# Substitutions in a nanobody directed at an anticodon-binding domain protein

The nanobody covers a largely helical surface on an aminoacyl-tRNA synthetase class I anticodon-binding domain-containing protein from Thermoleophilia. Alanine, valine and leucine side chains lie here among charged residues, most of them acidic. All structures and binding changes described here are computed predictions, not measurements.

Target sequence: MDSDAPVRLARAREALAGVEPFDGDHVEAVLRTLPDELGVKGKQVFQPIRVAISGGTVSPGIFESLAALGRDESLARIDAALERAGSSAGATRGDA

Starting nanobody: DVQLVESGGGLVQAGGSLGLSCAASGTTVRDKTFGWYRQAPGKQREMVATSLSDGRTFYADSAKGRFTISRDNAKNTVYLQMNSLKPEDTAVYYCNYLVVRGGPKLVHYWGQGTQVTVSS

Numbering is sequential along each chain and follows no antibody scheme. Target residues are labelled as such, and all others belong to the binder. Each round modifies the current lead, the best design up to that point.

## CDR2 and the tip of CDR3

Round 1 introduces L52M+S53K+P104G. Of the starting design and this variant, the better predicted binder is the starting design. There, CDR2 residue L52 rests against target A10 and E14, S53 hydrogen-bonds to target E14, and CDR3 residue P104 meets target H26. Lysine might seem a good partner for glutamate, but it may be too long to reproduce serine's close hydrogen bonding. The variant has no reliable placement, so the cause remains open.

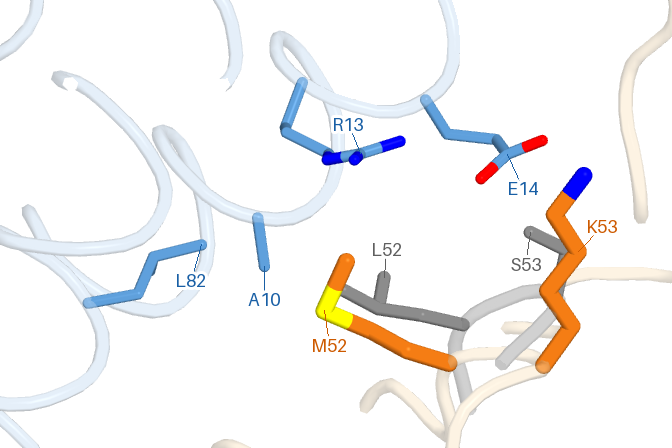
L52M and S53K near target A10, R13, E14 and L82, with old side chains gray, new ones orange and target residues blue. In every panel, a dashed line is a polar contact in that particular model; only those that persist from model to model count as bonds in the text.

Round 2 tests S53D+T57I in CDR2. Predicted affinity declines steeply from that of the current lead. T57 only grazes target S87, whereas aspartate at position 53 would put a negative charge beside target E14. Repulsion is plausible, although the complex is too uncertain to confirm it.

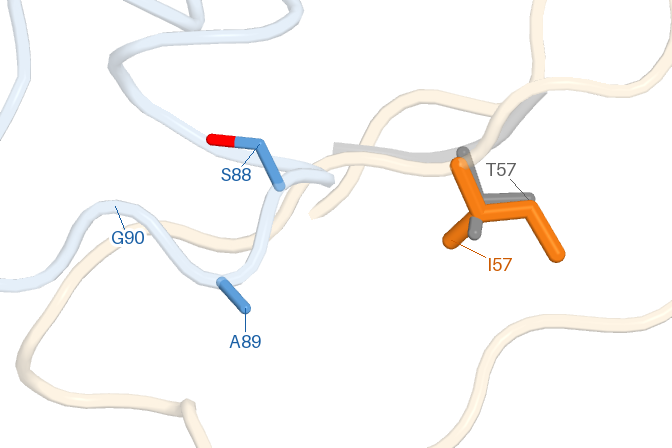
T57I near target S88, A89 and G90.

Round 3 sets V100N+G103Y against the current lead, and the predicted binding advantage goes to the variant. V100 lies against target A15 and G18, while asparagine keeps the latter contact and hydrogen-bonds to the backbone of target E14 and A15. Tyrosine leans on target E20 and H26, which G103 scarcely reaches. Either CDR3 substitution could account for the gain, and both are carried forward.

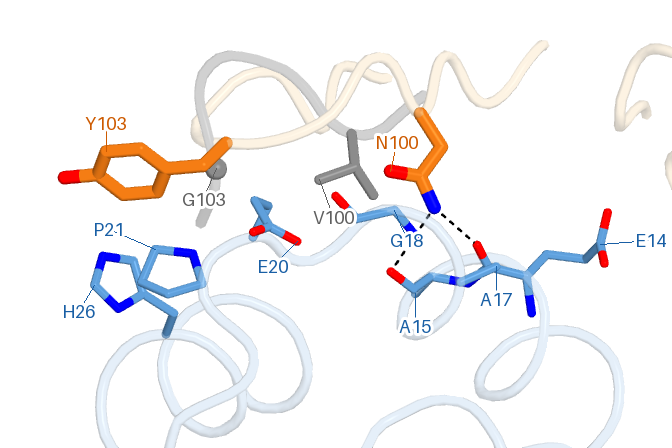
V100N and G103Y with target E14, A15, G18, E20 and H26.

In round 4, the binder carrying T50W+S53N+N100L is predicted to bind far worse than the current lead. No dependable complex emerges. Tryptophan may be too bulky where CDR2 residue T50 skims target V7, A10 and R11, and the other substitutions replace hydrogen-bonding side chains. Their effects cannot be separated.

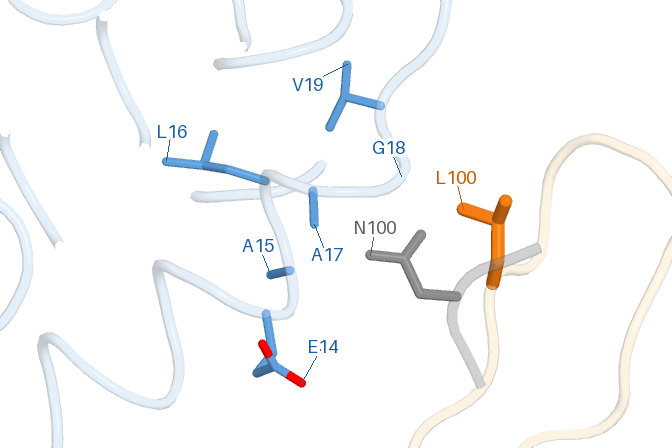
N100L, laid onto the earlier design's pose, beside target E14, A15 and G18.

Round 5 makes Y103G+P104S. The modelled complex suggests that the pair tightens binding, and the variant becomes the current lead. The restored glycine gives up tyrosine's packing but forms a main-chain hydrogen bond with the backbone of target E20. S104 settles against target H26, whereas proline has no steady contact in the preceding lead. A more flexible tip may fit this edge of the site better, even though N100 loses its bond to target E14.

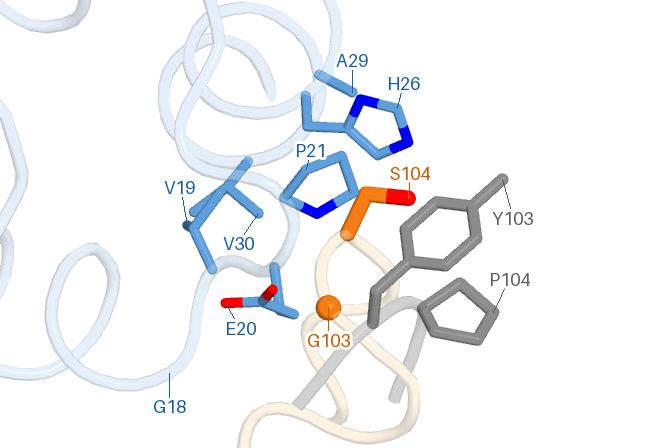
Y103G and P104S near target G18, V19, E20 and H26.

## CDR1 and CDR3 around target R11 and E37

Round 6 combines T33Y+L98A+L106M. Between variant and current lead, neither is clearly the better predicted binder, so the lead stays. In CDR1, tyrosine trades threonine's hydrogen bond to target E14 for one to target R11 and lies against both residues. In CDR3, A98 largely withdraws from target R11, and M106 keeps leucine's contact with target A15 but not with target L34. The binder shifts, and Y37 and N96 lose their bonds to target R11, so gains and losses may cancel.

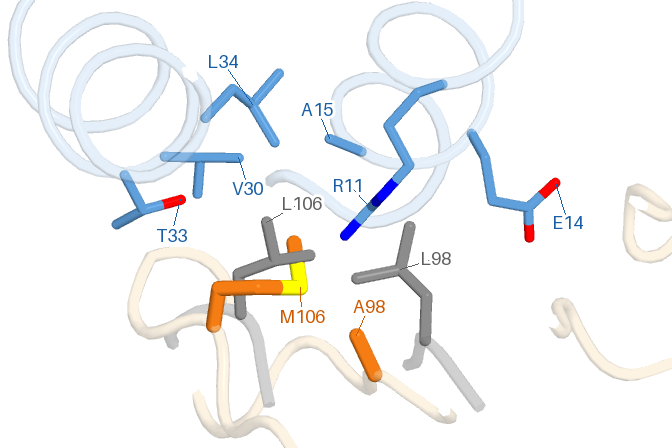
L106M and L98A among target R11, E14, A15, V30, T33 and L34.

Round 7 tests T33Y+H108D. Predicted affinity falls far below that of the current lead. Y33 touches target R11 and E14 but hydrogen-bonds to neither, and Y37 and N96 again lose their bonds to the arginine. In CDR3, H108 rests on target E37, while aspartate forms a salt bridge with target R11 at the price of sitting near that glutamate's like charge.

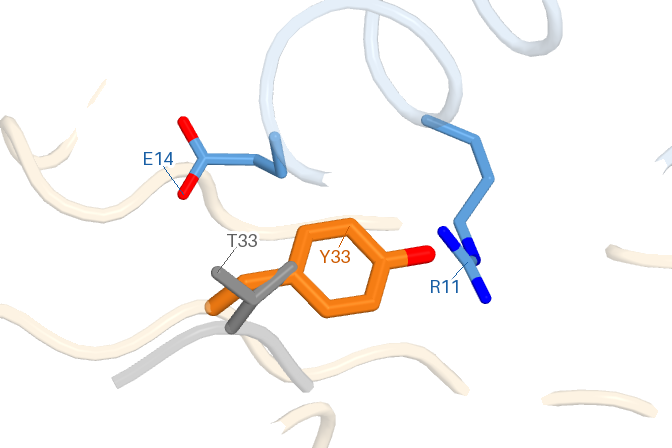
T33Y beside target R11 and E14.

Round 8 compares T33Y alone with the current lead, and the lead holds a large advantage in predicted binding. The ring again contacts target R11 and E14 without replacing threonine's hydrogen bond, and the bonds from Y37 and N96 to target R11 disappear. Tyrosine alone is thus enough to cause a large loss, perhaps by crowding the polar network around the arginine.

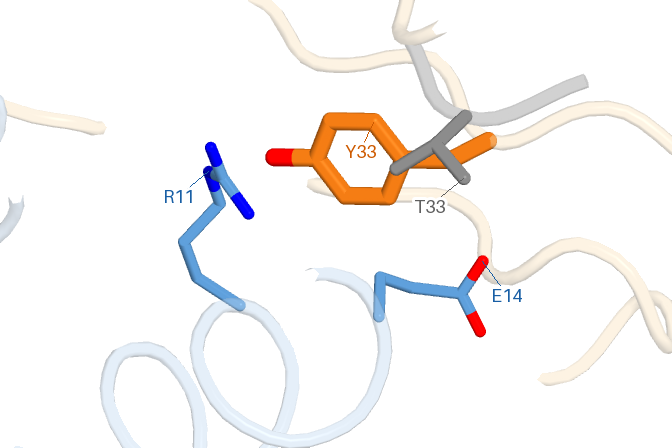
T33Y with target R11 and E14.

In round 9, the binder carrying T33Y+L98A+H108D is predicted to bind better than the current lead, which it replaces. Y33 hydrogen-bonds to target R11, A98 only brushes that residue, and framework Y37 moves its hydrogen bond from target R11 to target E37. D108 lies against the same glutamate despite their like charges.

The sole difference from round 7 is L98A, which therefore turns a large loss into a gain in this background. Removing leucine's bulk probably lets the tyrosine and arginine align, consistent with their bond also appearing in round 6. The contribution of D108 to the gain is unresolved.

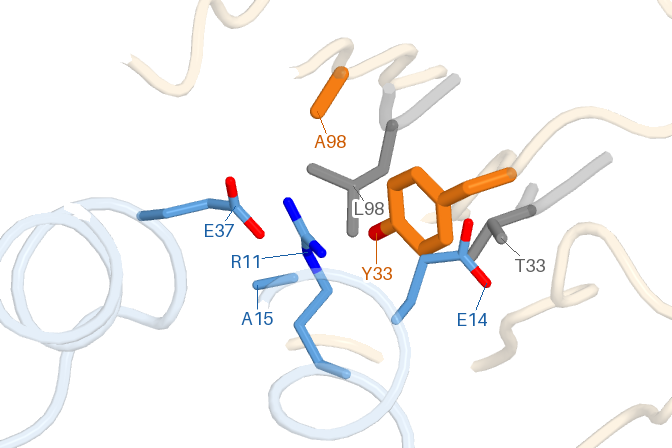
T33Y and L98A near target R11, E14, A15 and E37.

Round 10 makes Y33F. The modelled complex suggests looser binding than for the current lead. Phenylalanine preserves the ring's contacts with target R11 and E14 but lacks the hydroxyl that bonds to the arginine. No other contact changes, which points to that hydrogen bond as a useful contribution.

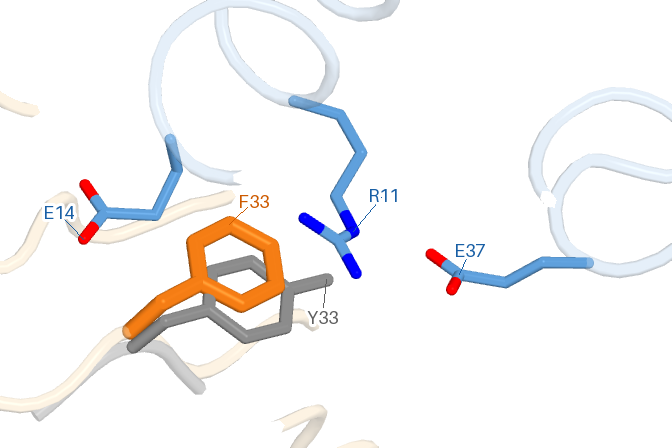
Y33F beside target R11, E14 and E37.

## Contacts from target A10 to E20

Round 11 introduces L52N+G103S. Of the two designs, the current lead is by far the better predicted binder. Asparagine would put a polar amide where L52 covers target A10, and serine may disfavor the conformation that lets G103 bond to the backbone of target E20. Both explanations are tentative because the variant cannot be positioned with confidence.

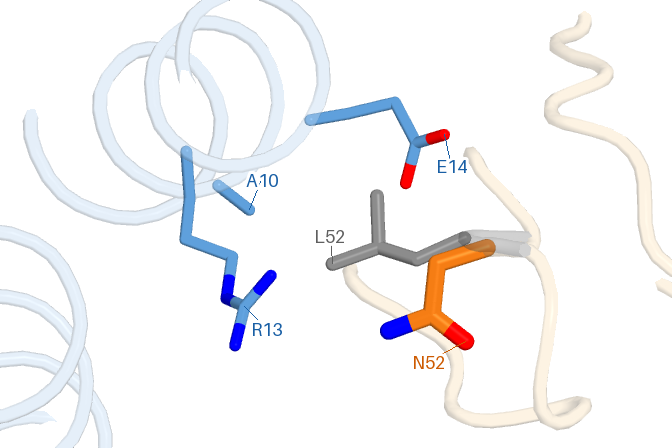
L52N, laid onto the earlier design's pose, near target A10, R13 and E14.

Round 12 tests N100V. Predicted affinity improves over the current lead, and this return to the starting residue is carried forward. Asparagine's hydrogen bond to the backbone of target G18 gives way to nonpolar contact with target A15, G18 and V30. Valine probably suits this patch because it avoids the cost of stripping water from an amide. The result cautions against crediting asparagine for round 3, although its surroundings have since changed.

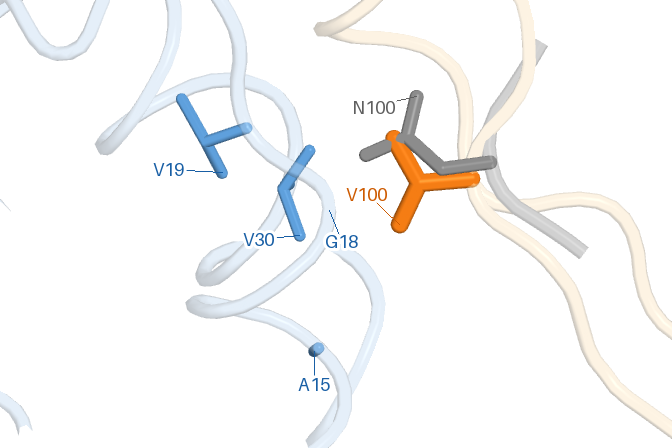
N100V among target A15, G18, V19 and V30.

## The CDR2 flank and the loops across the helical face

Round 13 sets Y59D+S104P+L106H against the current lead, and predicted binding strongly favors the lead. Position 59 in CDR2 remains at the fringe of target V7, and position 104 still meets target H26. Histidine replaces the glancing contacts of L106 with packing and a hydrogen bond to target T33, but Y33 loses its bond to target R11 and D108 no longer rests on target E37. Those losses may outweigh the new contacts.

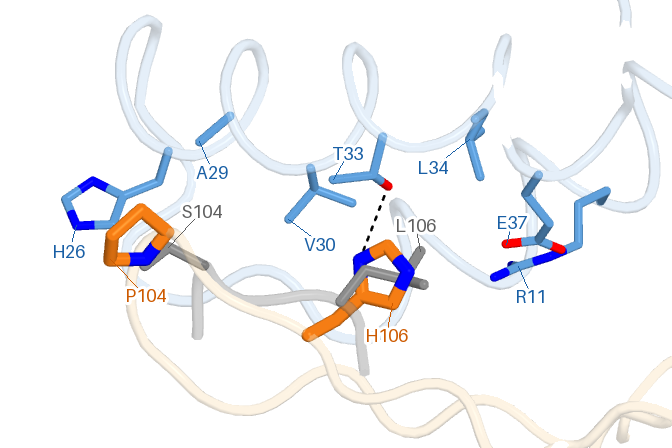
L106H and S104P near target R11, H26, V30, T33 and E37.

In round 14, the binder carrying F58I is expected to bind far worse than the current lead. The CDR2 phenylalanine spans target V7, A10 and L82, whereas isoleucine touches target P6, V7 and A10 and no longer reaches the leucine. The bond from Y33 to target R11 also disappears, suggesting that the ring helps seat the wider interface.

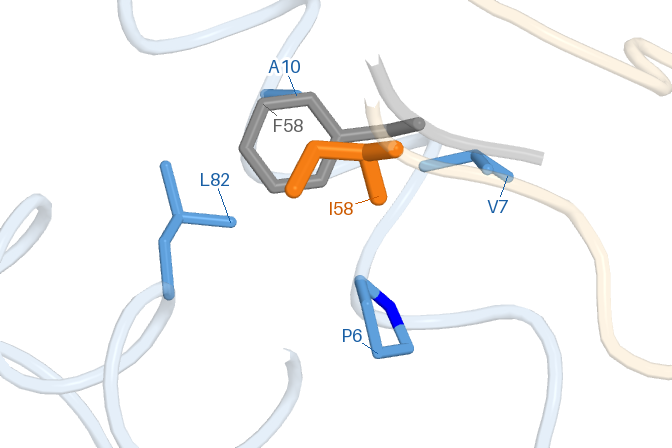
F58I with target P6, V7, A10 and L82.

Round 15 makes S104G+D108F. Modelling suggests much looser binding than for the current lead and yields no trustworthy arrangement. Glycine removes the side chain next to target H26, and phenylalanine would bring a large nonpolar ring against target E37. Removing the like charge is not enough to help this pair, and the contacts do not show which substitution is responsible.

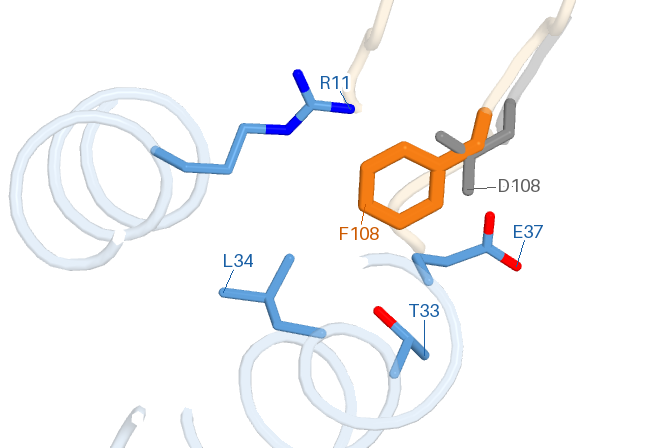
D108F near target R11, T33, L34 and E37.

Round 16 introduces Y33R+S104L. Between current lead and variant, the lead is the much better predicted binder. Arginine could pair with target E14, but it would also replace tyrosine's hydrogen bond with a positive charge beside target R11. Leucine adds bulk where serine meets target H26. Without a credible complex, either remains a possible cause.

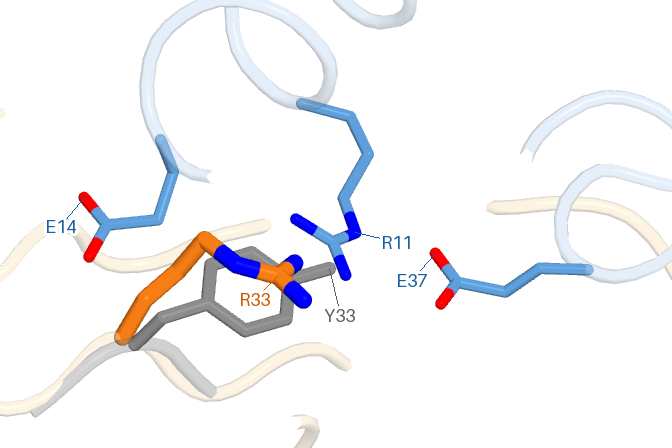
Y33R, laid onto the earlier design's pose, beside target R11, E14 and E37.

Round 17 tests L52H+L106N. Predicted affinity drops sharply from the current lead, and the variant's placement is uncertain. L52 covers target A10, and L106 lightly borders a patch that includes target A15, V30 and L34. Polar replacements may suit these nonpolar neighbours poorly.

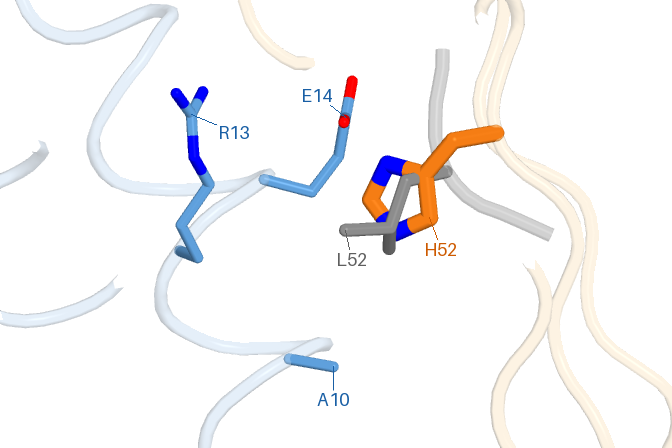
L52H, laid onto the earlier design's pose, near target A10, R13 and E14.

## The whole interface

The best design is the round 12 variant, which differs from the start by T33Y+L98A+P104S+H108D. It is predicted to bind far better than the starting nanobody, and its interface is modelled with confidence.

Final nanobody: DVQLVESGGGLVQAGGSLGLSCAASGTTVRDKYFGWYRQAPGKQREMVATSLSDGRTFYADSAKGRFTISRDNAKNTVYLQMNSLKPEDTAVYYCNYAVVRGGSKLVDYWGQGTQVTVSS

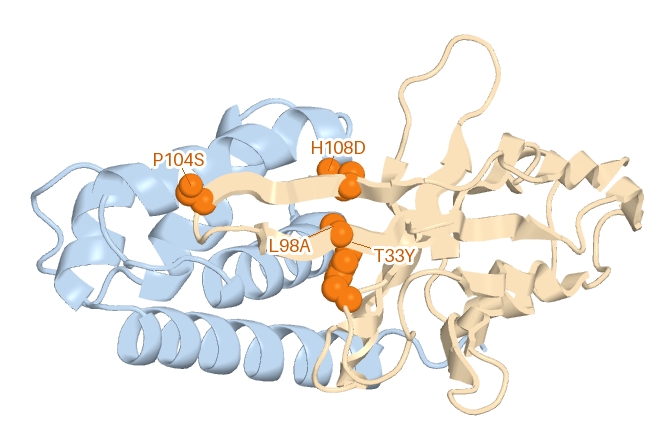
The final complex, with the target pale blue, the binder pale orange and side chains that differ from the start as orange spheres.

Around target R11, the predictions favor a hydrogen-bonding tyrosine at position 33 together with a small alanine at 98. On the nonpolar patches, they favor aromatic F58 across target V7, A10 and L82, and compact V100 against target A15, G18 and V30.

Support for L52 on target A10, S53 at target E14, the small G103 and S104 beside target E20 and H26, and L106 is less direct because these positions change only in combinations. D108 is accommodated next to target E37, but is not shown to be needed. Further contacts, untested by substitution, come from framework Y37, R45, M47, D61 and W110 and from the salt bridge between R56 and target D79.

The predictions argue against placing Y33 alongside L98, removing its hydroxyl, or replacing the ring at 58 with isoleucine. More tentatively, they disfavor polar residues at 52 and 106, and larger or charged ones at 53.